Student: The target is archaeal ribonuclease P protein component 2, with this sequence: MKDKPLPKSLREKKRYIAFQAYGQGIDQKAIGKAIYTSAGRLLGRLEMAKAGISIITFDEKTKKGILRVSTKYADHAKASLLFIQSIDDQETIVHSLVSSGMLKKAKAVLV

The starting design is a 72-residue minibinder: QSEIEKLLDITESQYYQAFEVIYKLLIQRSEKREENGDDDDDDEEEAKEFLEEAMSTLEKNKERLAKFMEKQ

Here is the predicted structure of the unmutated complex.
Amino acid sequence: MKDKPLPKSLREKKRYIAFQAYGQGIDQKAIGKAIYTSAGRLLGRLEMAKAGISIITFDEKTKKGILRVSTKYADHAKASLLFIQSIDDQETIVHSLVSSGMLKKAKAVLV
Amino acid sequence: QSEIEKLLDITESQYYQAFEVIYKLLIQRSEKREENGDDDDDDEEEAKEFLEEAMSTLEKNKERLAKFMEKQ
């Protein structure tokens, strides 16, 4: 019997969190930095490394985006969005829209 | 219901969920310090200050959100 790749249920699980931002002049670099900074304050350096937060996409016109995070830290990532107060000295509000293990489902709310 | 009221409802619910996450984190960190026998003067005070900042942020964000929407 030959070795099989790990079944999907045994592989590392990720969550895709669709989010909405409100504010002026927000680009992907700025929102990414704000998210990393806020999550880092909540989690600290060690747990932040385990969380593996990355920005998958961000639409600068609609200010909707998707981040990917380890499932264990999905709630922490969602919380960190809510504590962003400003980006480039402009008042900013960020909140989640949906959390899903499937990227396609998260992308569906970006339309 | 106005667009502002809908936005406030959505974000307020998420703020309470975020507070719960922070509270659980602080409890977990406090339990680890007790288990390890660490001096808890500075670390415990920092944890309490962080929790107070989080609660203050929740209250301020209702006000900030209302002001933000007035400028729209």

Where do they meet?

Tutor: The binder's two helices cover a hydrophobic stretch of the target that runs from L42 across A79, L82 and F83 to I93 and Y22. Polar target residues border it, including R41, H76, Q85, E91 and S96. All structures and outcomes here are computational predictions judged at the interface, not measurements.

Student: Taking the starting design as the parent sequence, what does A18→F/L25→I/F68→W do?

Tutor: It is predicted to be strongly deleterious. In the parent sequence, A18 rests on target A79, L25 on target L42, and F68 on target Y22 and I93. The variant has no reliable placement on the target, so its contacts are unknown. The larger rings may crowd the interface, but no mutation can be singled out.

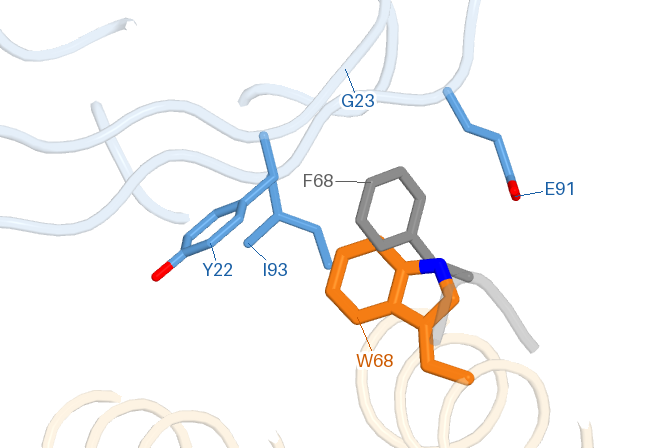
F68→W laid onto the earlier pose near target Y22 and I93, with the old side chain gray, the new one orange and target residues blue. Dashes in these pictures mark polar contacts in a single prediction; the description keeps to bonds found in a majority of the models.

Student: What about V21→T/A47→L/A66→V?

Tutor: This is predicted to be beneficial, and it becomes the parent sequence. Binder V21 lies against target D75, H76 and A79, while threonine keeps only H76; its hydroxyl may suit that polar edge. On the second helix, the new L47 just reaches target L42, and position 66 still has no lasting contact. Binder F50 also gains packing against target F83. The mutations share the credit.

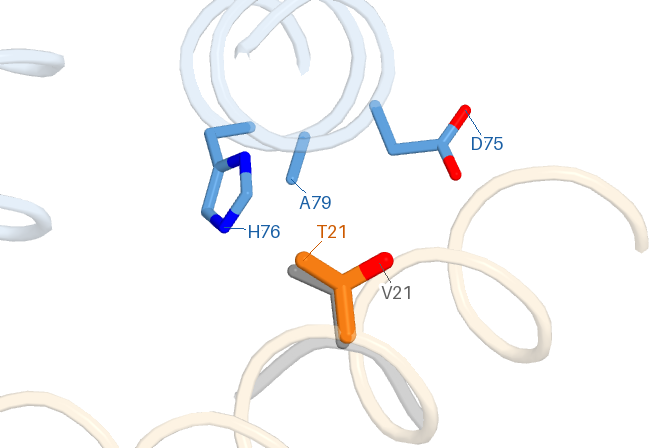
V21→T beside target D75, H76 and A79.

Student: How does Y15→L/F50→Y/E53→D compare with that?

Tutor: It is predicted to be neutral, so it is not kept. Leucine at 15 still contacts target L82 and F83 but lacks tyrosine's hydrogen bond to the L82 backbone. Binder Y50 adds a hydrogen bond to target S38, and D53 preserves the salt bridge to target R41, which binder E46 now joins. Gains and losses may cancel.

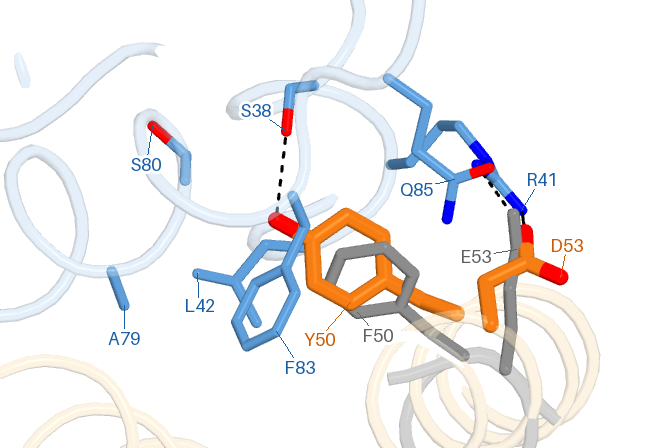
F50→Y/E53→D with target S38, R41, L42 and F83.

Student: And A18→L/E53→M/A54→L?

Tutor: The prediction is strongly deleterious, with no dependable bound structure. The binder's alanines sit against target F83, and A18 also against target A79, so leucines may be hard to accommodate. Methionine also lacks the charge that pairs binder E53 with target R41.

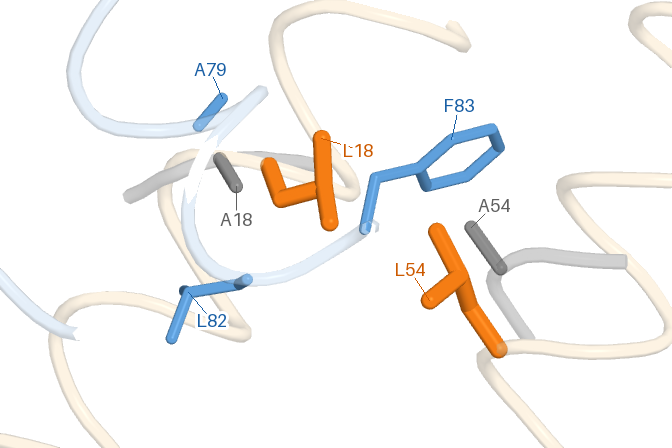
A18→L/A54→L near target A79, L82 and F83.

Student: What happens with L7→E/Q14→D/F68→D?

Tutor: That design is predicted to be strongly deleterious and cannot be placed with confidence. Binder L7 and F68 normally cover target Y22, while binder Q14 hydrogen-bonds to target S96. Carboxylates are costly to bury against nonpolar surfaces, and aspartate may be too short to replace the glutamine.

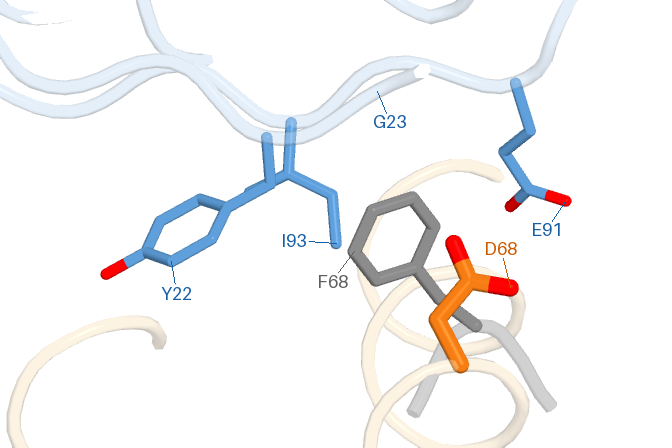
F68→D laid onto the earlier pose beside target Y22, E91 and I93.

Student: Suppose the mutations are A18→V/L25→F/F68→L.

Tutor: They are predicted to be strongly deleterious together. In the parent sequence these positions cover target A79 and F83, L42 and H76, and the patch around I93, respectively. The variant's arrangement is too uncertain to explain the loss, though staying hydrophobic is evidently not enough.

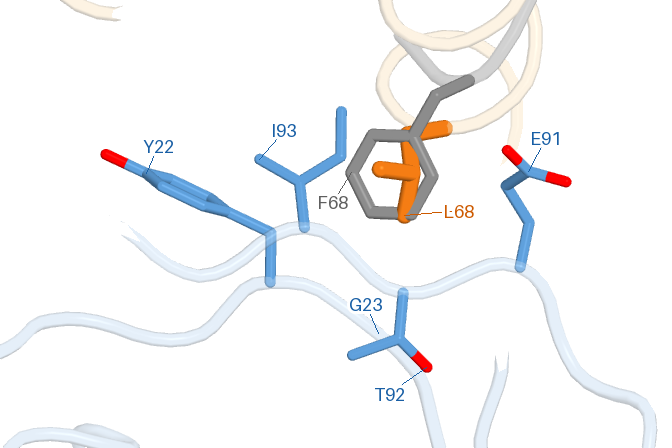
F68→L with target Y22, E91 and I93.

Student: What is the result for Q14→E/L25→Y/L47→G?

Tutor: A strongly deleterious effect is predicted, with no trustworthy geometry. Glutamate lacks the amide donor that binder Q14 can offer target S96. Glycine removes the side chain near target L42 and may loosen the second helix. The effect of tyrosine, replacing a leucine against target L42 and H76, cannot be separated from these.

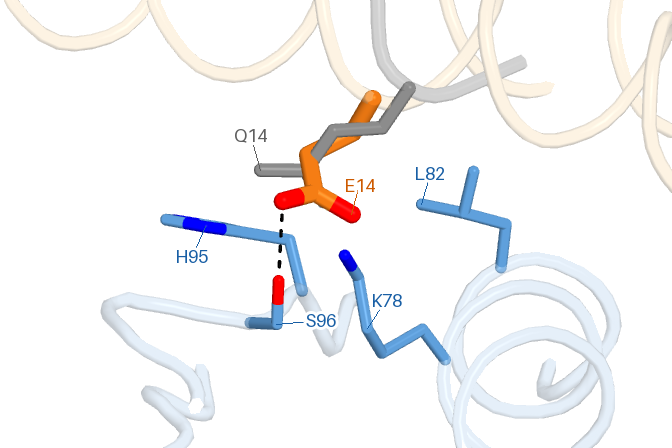
Q14→E among target K78, L82, H95 and S96.

Student: And for T21→R/E53→Y/F68→M?

Tutor: This too is predicted to be strongly deleterious, and its contacts cannot be resolved. It puts a long, charged side chain where threonine meets target H76, removes an acid paired with target R41, and gives up the ring against target Y22 and I93. Any of these could contribute.

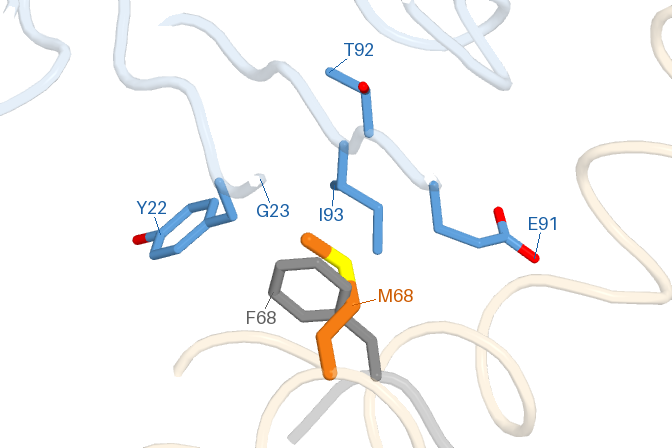
F68→M near target Y22, E91 and I93.

Student: How does Y15→E/L47→E/F68→R fare?

Tutor: It is predicted to be deleterious. Binder E15 only grazes target L82, losing tyrosine's hydrogen bond and its packing on target F83, and binder E47 makes no steady contact. Arginine at 68 keeps target Y22 and bonds to the target E91 backbone, but leaves I93. Binder L58 gains target L82 while binder L25 loses target H76. Overall, charge seems a poor substitute for nonpolar coverage.

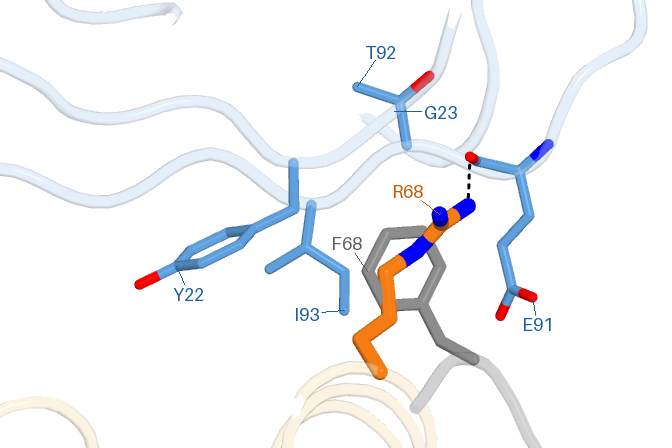
F68→R beside target Y22, E91 and I93.

Student: What does Y15→F do alone?

Tutor: The change is predicted to be neutral, and the parent sequence stays. Phenylalanine keeps the packing against target L82 and F83 without the hydrogen bond to the L82 backbone. That suggests the hydroxyl adds little in this setting.

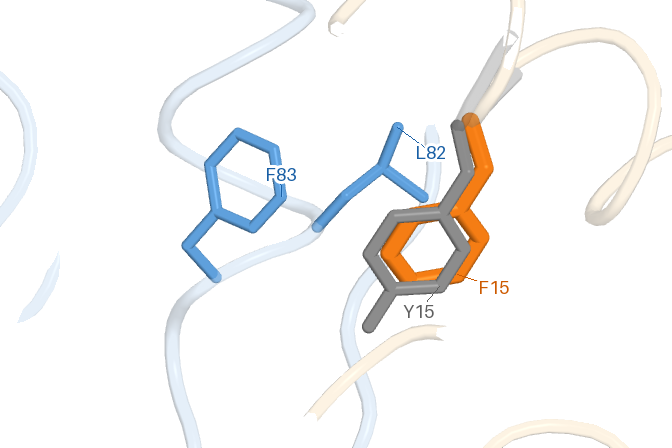
Y15→F with target L82 and F83.

Student: What is the effect of L7→K/T21→S/F68→M?

Tutor: Together they are predicted to be deleterious. Lysine at 7 still lies against target Y22, and methionine at 68 keeps target Y22, E91 and I93. Serine at 21 loses threonine's packing on target H76 and only skims target D75. That loss may matter, and the two flexible side chains may fit less snugly than those they replace.

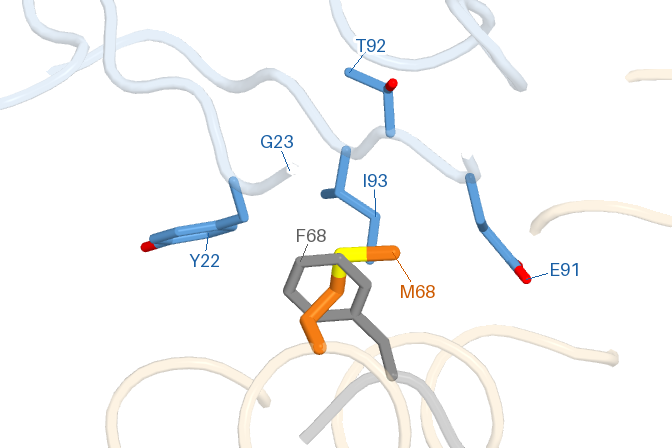
F68→M with target Y22, E91 and I93.

Student: And Q14→T alone?

Tutor: It is predicted to be strongly deleterious. Glutamine lies against target L82 and hydrogen-bonds to both the backbone and side chain of target S96. Threonine merely brushes those residues, and a new contact between binder L58 and target L82 does not compensate. This design isolates position 14, where glutamine's reach and amide appear to matter greatly.

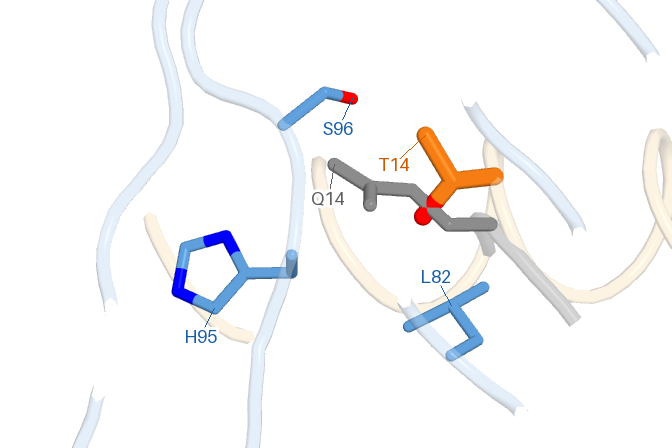
Q14→T near target L82, H95 and S96.

Student: What comes of Q14→E/Y15→W/A54→V?

Tutor: The combination is predicted to be strongly deleterious, leaving no credible complex to inspect. It replaces the amide that bonds to target S96 and enlarges both side chains that it changes beside target F83. Losing glutamine might be enough, though crowding could add to it.

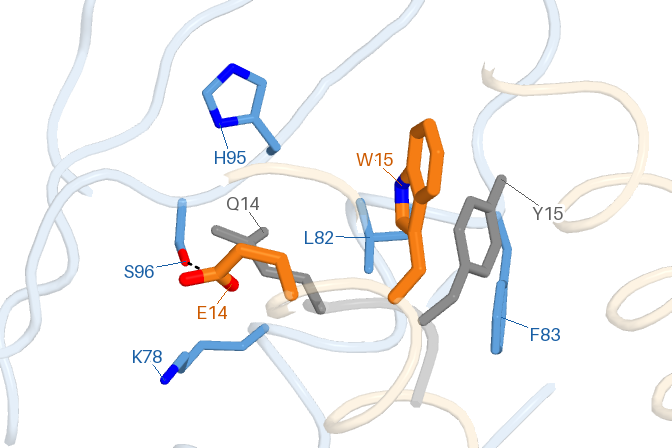
Q14→E/Y15→W with target L82, F83, H95 and S96.

Student: What about Y15→I/F50→Y/Q72→E?

Tutor: The predicted effect is deleterious. Isoleucine at 15 hardly reaches target L82 and loses F83. Binder Y50 bonds to target S38 but gives up target L42, and position 72 has no steady contact either way. Thinner hydrophobic packing is a plausible cause.

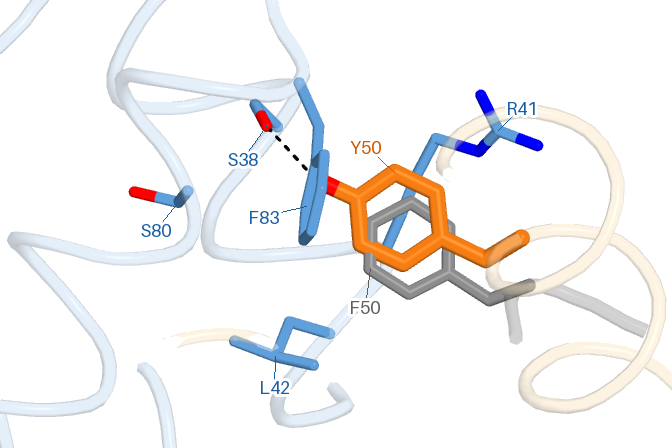
F50→Y near target S38, R41, L42 and F83.

Student: How does A18→M/E53→Y/T57→Y turn out?

Tutor: It is predicted to be deleterious. Methionine at 18 keeps target A79 and shifts from F83 to L82, so a larger, flexible residue can be accommodated. Binder Y53 trades the salt bridge with target R41 for a hydrogen bond to target Q85, while Y57 loses threonine's bond to Q85. Binder E46 picks up R41, but binder A54 leaves target F83. The cost may be spread across these changes.

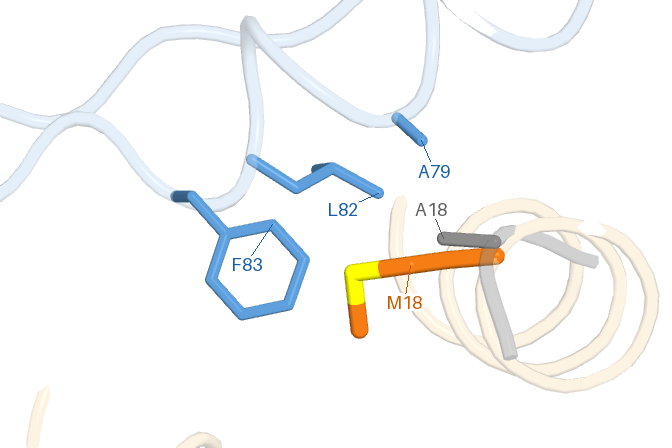
A18→M beside target A79, L82 and F83.

Student: And Y15→R/L47→M/E53→P?

Tutor: This is also predicted to be deleterious. Arginine at 15 retains only a faint contact with target L82, and binder positions 47 and 50 both lose target L42. Proline removes the salt bridge from position 53 to target R41 and, lacking a backbone NH, may distort the helix.

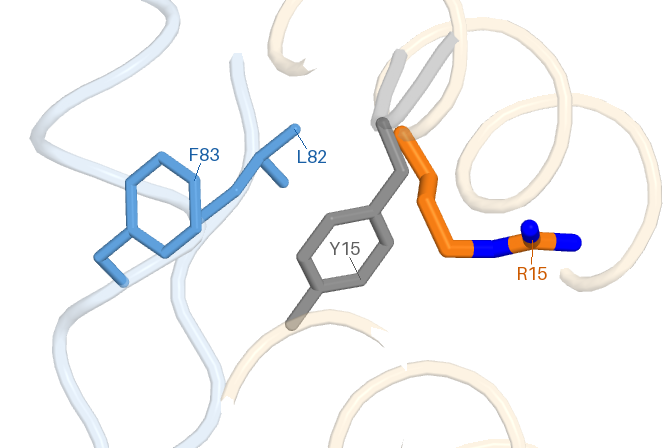
Y15→R near target L82 and F83.

Student: What does Y15→I/L25→I/A54→R give?

Tutor: A strongly deleterious prediction, without a settled position on the target. Isoleucine branches close to the backbone and may not reproduce the fit of binder Y15 on target L82 and F83, or binder L25 on target L42 and H76. Arginine brings bulk and charge where alanine meets F83.

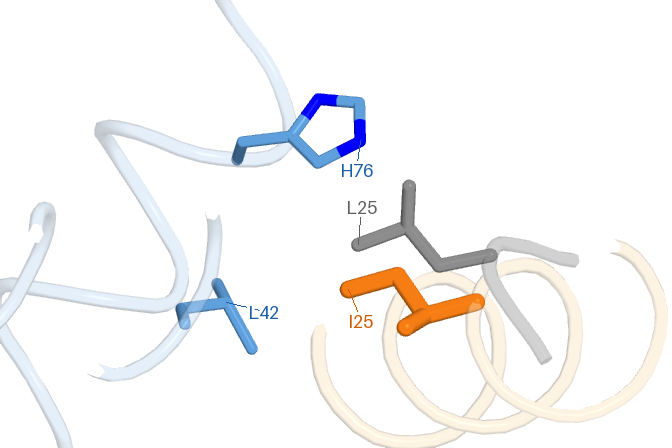
L25→I with target L42 and H76.

Student: What about L25→Y/D43→L/F50→M?

Tutor: It is predicted to be beneficial, and all three mutations enter the parent sequence. Binder Y25 keeps target L42 and H76, and adds packing on target L43 and a hydrogen bond to its backbone. The binder's own position 43, previously unengaged, now lays a leucine against target L43 and G44. Methionine at 50 preserves the contacts with target R41, L42 and F83.

Elsewhere, binder E46 pairs with target R41 and binder N61 reaches target I93, while binder A54 and T57 lose target F83 and Q85, respectively. The gain plausibly comes from extending the interface, though no mutation is isolated.

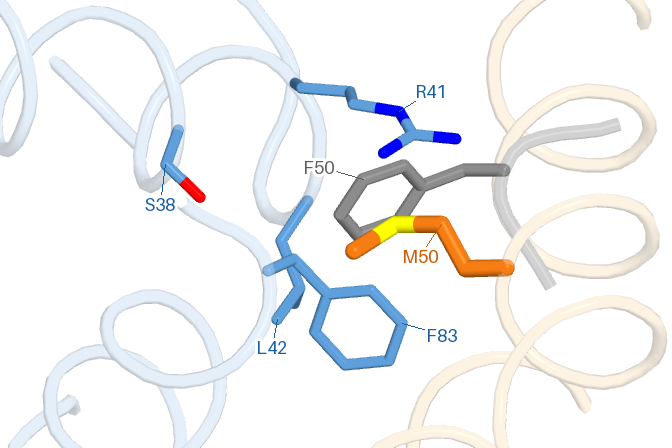
F50→M among target S38, R41, L42 and F83.

Student: And Y15→F on this parent sequence?

Tutor: Here it is predicted to be beneficial, and it is kept. In this background tyrosine contacts only target L82, whereas phenylalanine covers both L82 and F83. Binder N61 takes over hydrogen bonding to the L82 backbone, although binder R64 loses its bond to the target T92 backbone. The same mutation is neutral in the earlier parent sequence, perhaps because tyrosine already reaches F83 there.

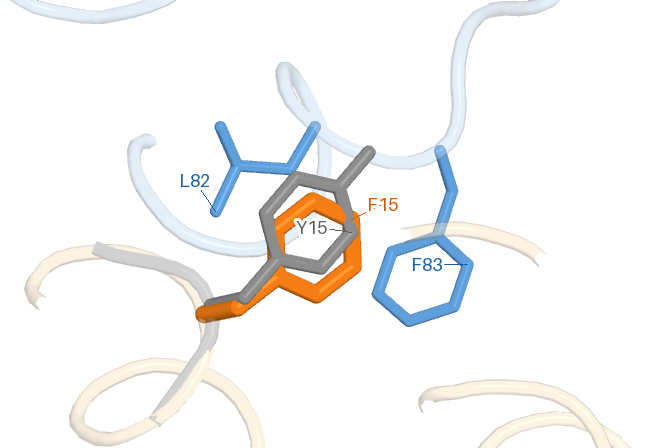
Y15→F beside target L82 and F83.

Student: Which design is best overall?

Tutor: That last one, which carries Y15→F/V21→T/L25→Y/D43→L/A47→L/F50→M/A66→V. It is predicted to be far better than the start, with a confidently modelled interface.

Its sequence is: QSEIEKLLDITESQFYQAFETIYKYLIQRSEKREENGDDDDDLEEELKEMLEEAMSTLEKNKERLVKFMEKQ

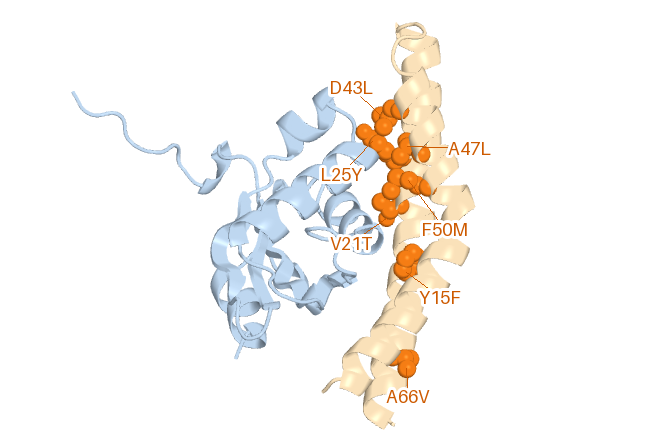
The whole final complex, with the target pale blue, the binder pale orange and side chains that differ from the start as orange spheres.

Student: So what does this target want from a binder?

Tutor: The predictions favor hydrophobic coverage with well-placed polar groups at its edges. The clearest evidence is for glutamine at binder position 14, bonding to target S96, and phenylalanine at 15, covering target L82 and F83.

The rest is inferred from contacts and combined mutations. Binder Y25, L43, L47 and M50 cover the target from R41 to G44, with the tyrosine also bonding to backbone, and a compact T21 sits by target H76. Acids at binder 46 and 53 pair with target R41. At the other end, binder L65 and F68 cover target Y22 and I93, while binder N61 and R64 make polar contacts around target Q85, with R64 also pairing with target E91.

The predictions disfavor replacing binder Q14. They also go against designs that put charge at 15 or 68, otherwise replace F68, enlarge the alanines at 18 and 54, remove the acid at 53, or put glycine or proline in the second helix, although each of those changes appears only alongside others.